Scientist: The target is the probable chemoreceptor glutamine deamidase CheD, from bacteria: MNGTLINVGVAQVKTGENPAVLRTILGSCVGICIYDRMKKIGGLAHILLPTDTSGGSNPEKFADTAIPLLVQMLIKQGAKKEFMSAKIAGGASMFKFDANVALGQIGDRNIEETKKALQKLQIPILEEDVGGNAGRVIDFFLEDGRLKVKASGQEKIYYKV

The starting design is a 63-residue minibinder: MSEEMKIAYPIIKMDVLAIAQYLPEATEEMVRKVLEEIRKKYPELTDEDIEELLEVFRENAGQ

Predicted starting complex, target first:
Amino acid sequence: MNGTLINVGVAQVKTGENPAVLRTILGSCVGICIYDRMKKIGGLAHILLPTDTSGGSNPEKFADTAIPLLVQMLIKQGAKKEFMSAKIAGGASMFKFDANVALGQIGDRNIEETKKALQKLQIPILEEDVGGNAGRVIDFFLEDGRLKVKASGQEKIYYKV
Amino acid sequence: MSEEMKIAYPIIKMDVLAIAQYLPEATEEMVRKVLEEIRKKYPELTDEDIEELLEVFRENAGQ
């Protein structure tokens, strides 16, 4: 792999250009990968929480604020919404416990709000790898828009753009 | 630390952070019980690791 590896931490939004690779690690968080297939530019939002309930100042942390921000950043770089598509991953419920199921609820809510935000922006979700019980390492390749997902010793690659 | 644990530990930490910031009714005792259940799957977690994760919870709870 000859592209620059860019790590996207929790509550961060980063963009890149071909041939960059955007990487993150996901549990109950969701990773939102948006790609403009014509310009070969894209970005990855790693959201922690579905919606801002406290009026906080960090728009990169929440699905409902980070996704519009990512789209704006890409448009400023020359992307057009008509050529944008999304892949999403994460929202796992890794920890099933008798005392607390709330962590699984966070993952599900992150997935739900992510889909809602993308639908409002009319950006189609072409592929998703969400839910389940396993953490994920994802690599989003700006060369061609593919998403590689590694979970539980297995690897899947999603090619649609 | 094993390769599995190098991937798992940051994920566990991020999920503790999410609990602290999204679930105001969560208590430290509840989080400790959750972490002890996780330790059954990840026995490499030390007592020191558990206390570090509980400190993440305490520092971020109610924020």

Where does it sit?

Colleague: Its first helix lies across a largely hydrophobic target surface that includes Ile25, Leu26, Leu48, Met94 and Ile106, while its second reaches target Phe95 and Phe97. All structures and outcomes here come from prediction, not measurement, and real binding may differ.

Scientist: The first candidate is Q21I. In the binder's first helix, Gln21 hydrogen-bonds to target Lys61. What happens?

Colleague: Computed binding is about the same, so the starting design remains the current lead. Ile21 rests on target Leu49, perhaps an even trade of polar for hydrophobic contact.

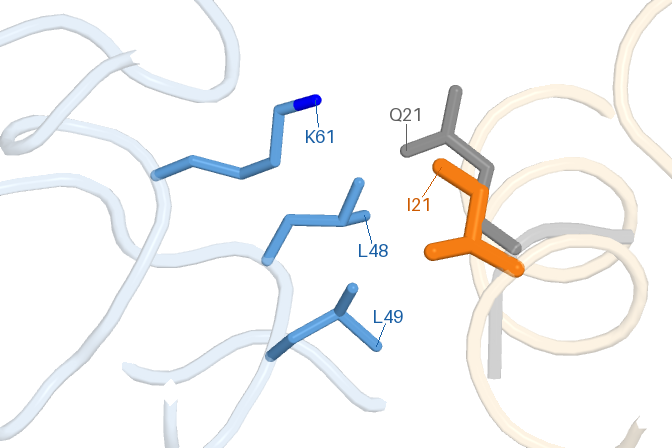
Q21I near target Leu48, Leu49 and Lys61, with the old side chain gray, the new one orange and target residues blue. These views use one predicted model apiece and draw its polar contacts as dashes; the description keeps to bonds found in a majority of the models.

Scientist: What about Q63N? Gln63 ends the binder and has no stable contact with the target.

Colleague: Predicted affinity hardly moves, and the change is left behind. Asn63 stays clear of the target too, though a few contacts shift elsewhere.

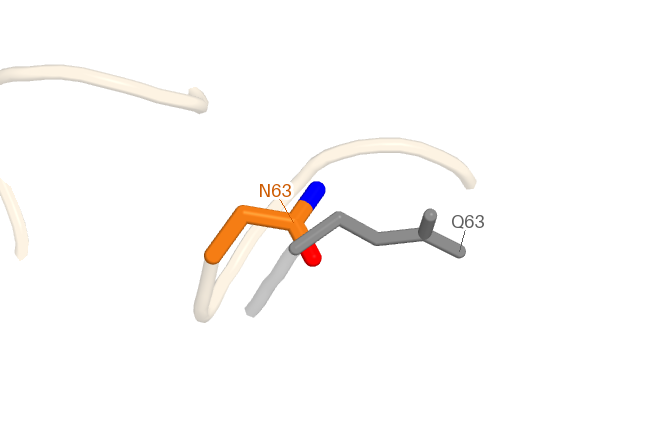
Q63N, with no target residue close enough to draw.

Scientist: Take I19V/L23N. Ile19 touches target Leu103, and Leu23, in the following loop, touches target Ala102 and Ile106.

Colleague: The pair is predicted to boost binding and gives the current lead. Val19 meets target Ile106, and Asn23 hydrogen-bonds to the backbone of target Ala102. An amide may suit that loop's available backbone, but either change could be responsible.

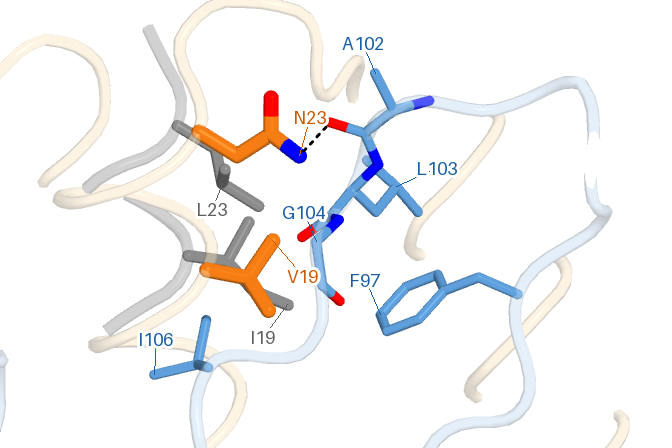
I19V/L23N beside target Ala102, Leu103 and Ile106.

Scientist: And I11L? Ile11 sits against target Ile25, Leu26, Met94 and Gly135.

Colleague: Computed binding goes down, so the current lead stands. Leu11 keeps the other contacts but loses Gly135, and binder Ile7 leaves target Val137. Leucine branches farther from the backbone and may fill this hollow less well.

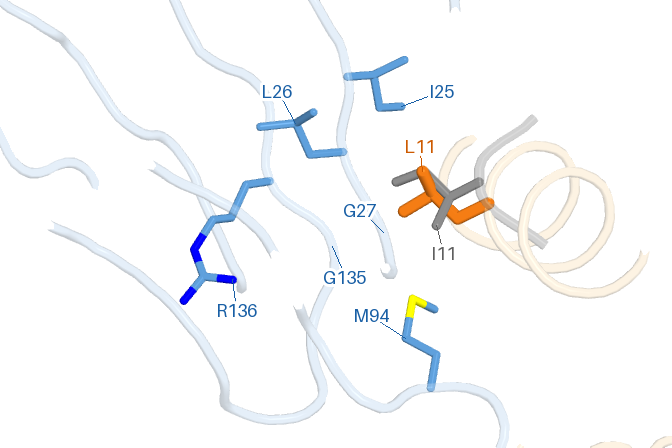
I11L among target Ile25, Leu26, Met94 and Gly135.

Scientist: Consider A18H/V34I. Ala18 faces target Leu48 and Ile106; Val34, in the second helix, touches target Phe95 and Phe97.

Colleague: This is expected to reduce affinity sharply and is dropped. No reliable bound arrangement emerges. Histidine may crowd a space sized for alanine, though Ile34 could contribute.

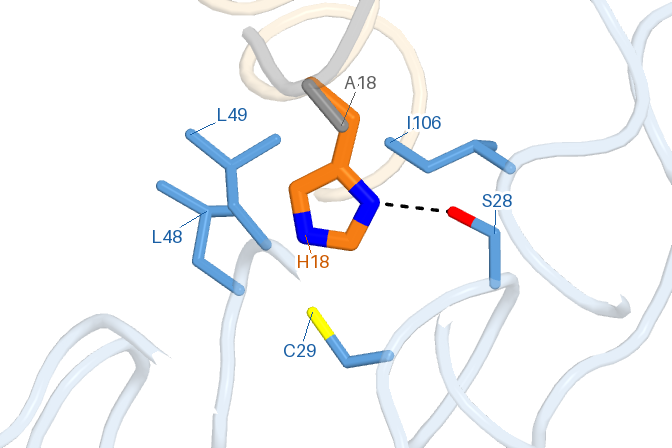
A18H near target Ser28, Leu48 and Ile106.

Scientist: How about P10E/I11L/M14H? Pro10 has no consistent target contact, Ile11 occupies that same hollow, and Met14 touches target Val10 and His46.

Colleague: This candidate is predicted to bind more tightly and becomes the current lead. His14 lies against target Val10 and Ile25. Binder Ile7 also reaches Ile25, Glu10 grazes it, and Leu11 packs as it did alone. Since I11L was unfavorable by itself, its partners probably compensate, perhaps through histidine's packing or a more regular helix without proline.

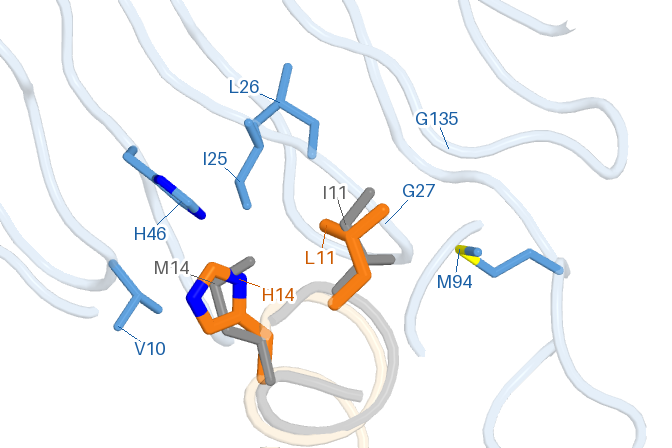
I11L and M14H beside target Val10, Ile25, His46 and Met94.

Scientist: Then A18W/V34L? Ala18 still faces target Leu48 and Ile106, and Val34 touches target Phe97.

Colleague: Computed binding goes down steeply, with no dependable placement of the binder, and neither change is kept. Crowding at 18 would explain both candidates with rings there, but both also alter 34.

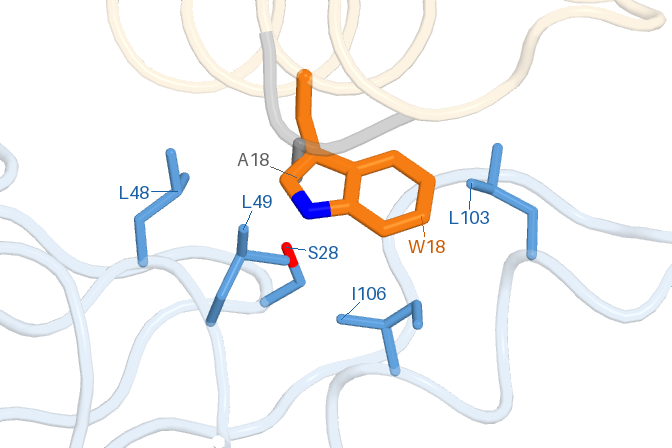
A18W near target Leu48, Leu49 and Ile106.

Scientist: What of E10N/L17V? Glu10 only brushes target Ile25, while Leu17 rests on target Leu48.

Colleague: They are predicted to diminish binding greatly, so we keep the current lead. Asn10 still brushes Ile25, Val17 scarcely reaches Leu48, and binder Ile7 loses target Val137. Shorter reach may matter, and both replacements favor helices less.

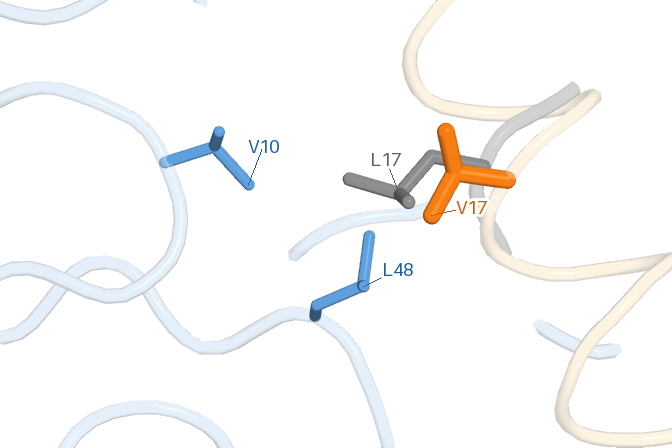
L17V beside target Val10 and Leu48.

Scientist: Suppose we take L11V. Leu11 contacts target Ile25, Leu26 and Met94.

Colleague: That is predicted to bind more weakly, and leucine stays. Val11 retains only Met94, and binder His14 loses target Ile25, although binder Val19 gains target Phe97. Valine seems too short to span the hollow.

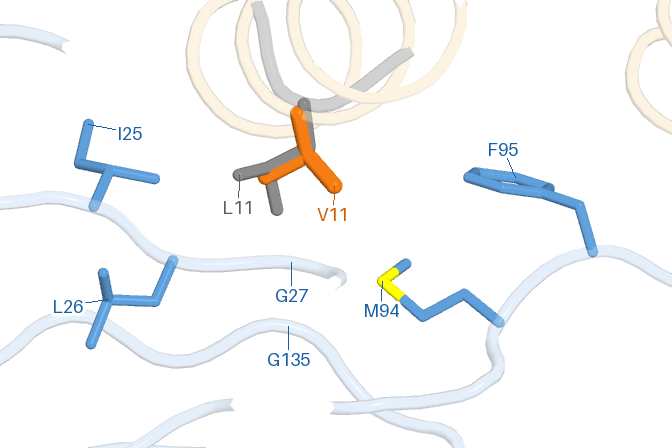
L11V among target Ile25, Leu26 and Met94.

Scientist: What does Q21I/Y22G/M30E do? Gln21 bonds to target Lys61. Tyr22 lies against target Leu49, Pro50 and Ile106 and hydrogen-bonds to target Arg109. Met30, in the second helix, grazes target Asn100 and Val101.

Colleague: Expected affinity falls a long way, no convincing complex forms, and the set is discarded. Q21I was neutral earlier, so suspicion falls on the others: glycine removes a broad ring and loosens helices, while glutamate adds charge near a hydrophobic loop.

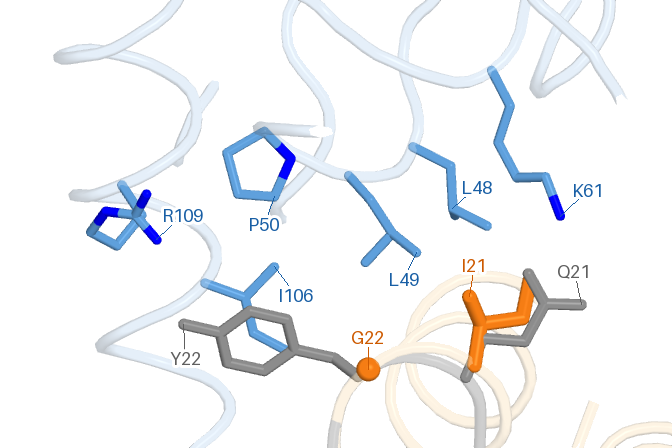
Q21I and Y22G laid onto the earlier design's pose, near target Leu49, Lys61, Ile106 and Arg109.

Scientist: And Y22H alone, replacing the tyrosine that touches target Leu49, Pro50, Ile106 and Arg109?

Colleague: It is expected to reduce affinity, so Tyr22 remains. His22 touches Leu49, Ile106 and Arg109 but loses Pro50 and the hydrogen bond. The smaller, more polar ring probably covers this patch less well.

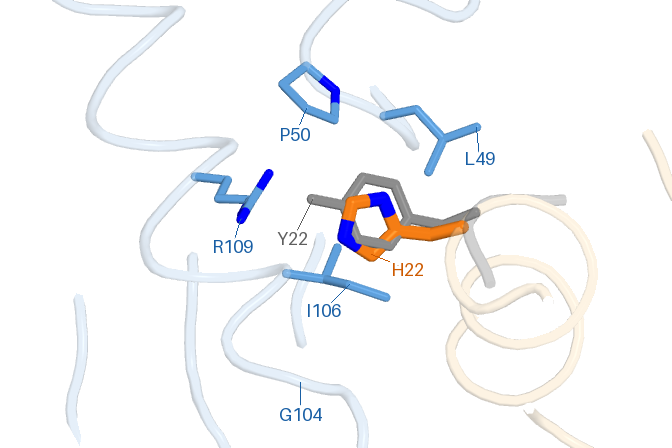
Y22H beside target Leu49, Pro50, Ile106 and Arg109.

Scientist: Consider A8L/Q21I. Ala8, early in the first helix, has no steady partner, and Gln21 bonds to target Lys61.

Colleague: Computed binding goes up, making this the current lead. Leu8 reaches target Phe95, and Ile21 lies against target Leu49 and Lys61. Elsewhere, binder Leu11 gains target Gly27, while binder Ile7 loses contacts and binder Asp15 loses its bond to the backbone of target Ser28. Extra hydrophobic cover on Phe95 is a plausible reason, given Q21I's earlier neutrality, but A8L is not tested alone.

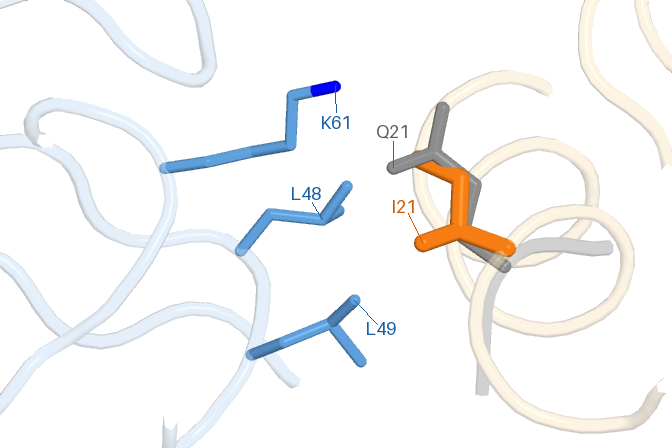
Q21I beside target Leu48, Leu49 and Lys61.

Scientist: How does M30F fare? Met30 now rests on target Asn100 and Val101.

Colleague: It is expected to enhance affinity and joins the current lead. Phe30 settles against target Phe97, as does binder Ile12. Binder Tyr22 gains target Val101 and a hydrogen bond to the backbone of target Leu103, while a few contacts fade elsewhere. Pairing aromatic rings probably helps enclose Phe97.

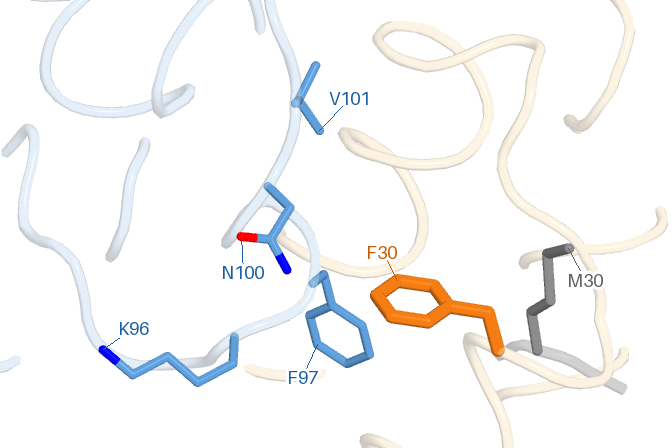
M30F near target Phe97, Asn100 and Val101.

Scientist: What about L8W/L17V/Y22T? Leu8 touches target Phe95, and Leu17 target Leu48. Tyr22 contacts target Leu49, Val101 and Ile106 and bonds to the backbone of target Leu103 and Gly104.

Colleague: The trio is predicted to bind far more weakly, with no trustworthy docking, and is set aside. Shortening 17 and 22 plausibly strips away packing, though tryptophan's bulk could also interfere.

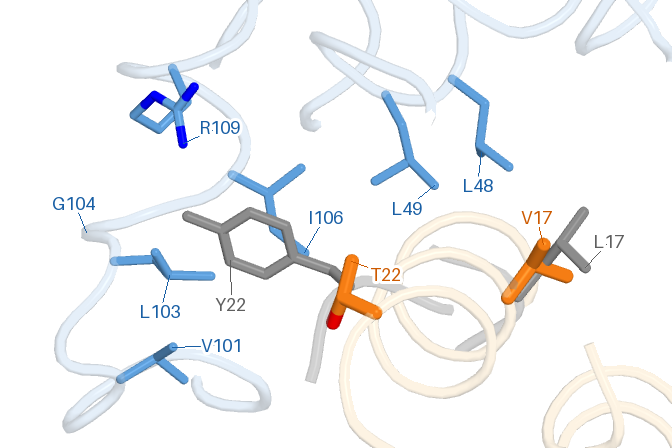
L17V and Y22T laid onto the earlier design's pose, near target Leu48, Leu49 and Ile106.

Scientist: And L11Y/V19W/Y22D? Leu11 touches target Ile25, Leu26 and Met94, Val19 touches target Phe97, and Tyr22 holds the contacts just described.

Colleague: Computed binding goes down markedly, leaving the current lead in place. The binder shifts. Tyr11 bonds to the backbone of target Ala92 and Met94, Trp19 meets target Leu103, and Asp22 forms a salt bridge with target Arg109. Those gains apparently cannot replace lost packing on target Ile25, Leu26 and Phe97, or the tyrosine ring at 22.

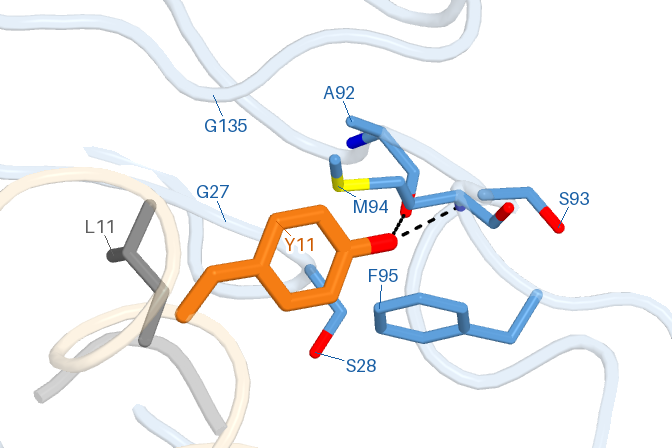
L11Y near target Gly27, Ala92, Met94 and Phe95.

Scientist: Take Y22G/F30S. Tyr22 lies between target Leu49 and the loop around target Leu103, and Phe30 meets target Phe97.

Colleague: These are predicted to diminish binding severely and are not kept. The binder has no well-defined position, likely because both aromatic supports are gone.

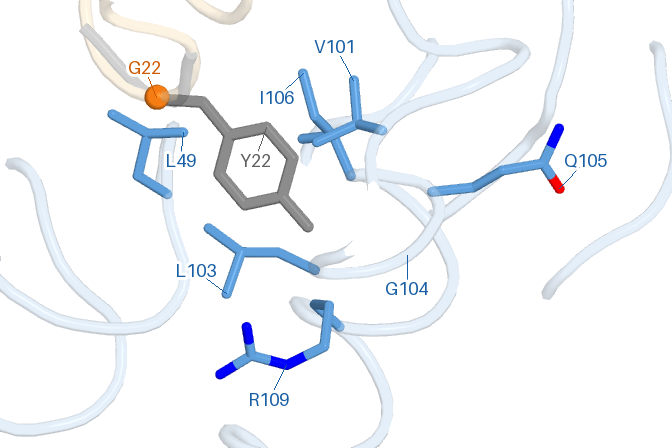
Y22G laid onto the earlier design's pose, near target Leu49, Leu103, Gly104 and Ile106.

Scientist: Which design is best overall?

Colleague: The one carrying A8L/P10E/I11L/M14H/I19V/Q21I/L23N/M30F, predicted to bind far more tightly than the start, with a confidently modelled interface: MSEEMKILYELIKHDVLAVAIYNPEATEEFVRKVLEEIRKKYPELTDEDIEELLEVFRENAGQ

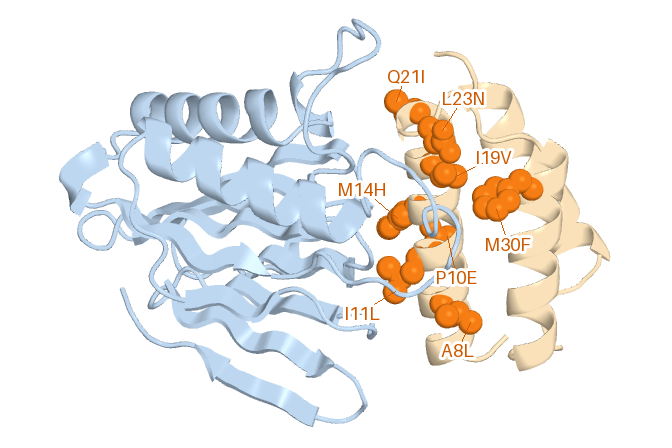
The final complex, with the target pale blue, the binder pale orange and side chains that differ from the start as orange spheres.

Scientist: So what does this target want?

Colleague: The predictions favor a hydrophobic helix face with closely matched side chains. Binder position 11 suits isoleucine or leucine against target Ile25, Leu26 and Met94, with isoleucine ahead in the direct comparison. Position 22 prefers tyrosine, combining broad packing with hydrogen bonding. Phenylalanine at 30 helps cover target Phe97, within a cluster around Phe95 and Phe97 that includes binder Leu8, Ile12, Val19, Val34 and Ile38.

Binder Asp15 keeps its bond to target Ser28, though it is never varied. Evidence from combined changes also favors His14 by target Val10 and Ile25, and Leu17 and a small Ala18 by target Leu48. The predictions argue against shrinking 11 or 22 and, less certainly, against shortening 17 or putting rings at 18.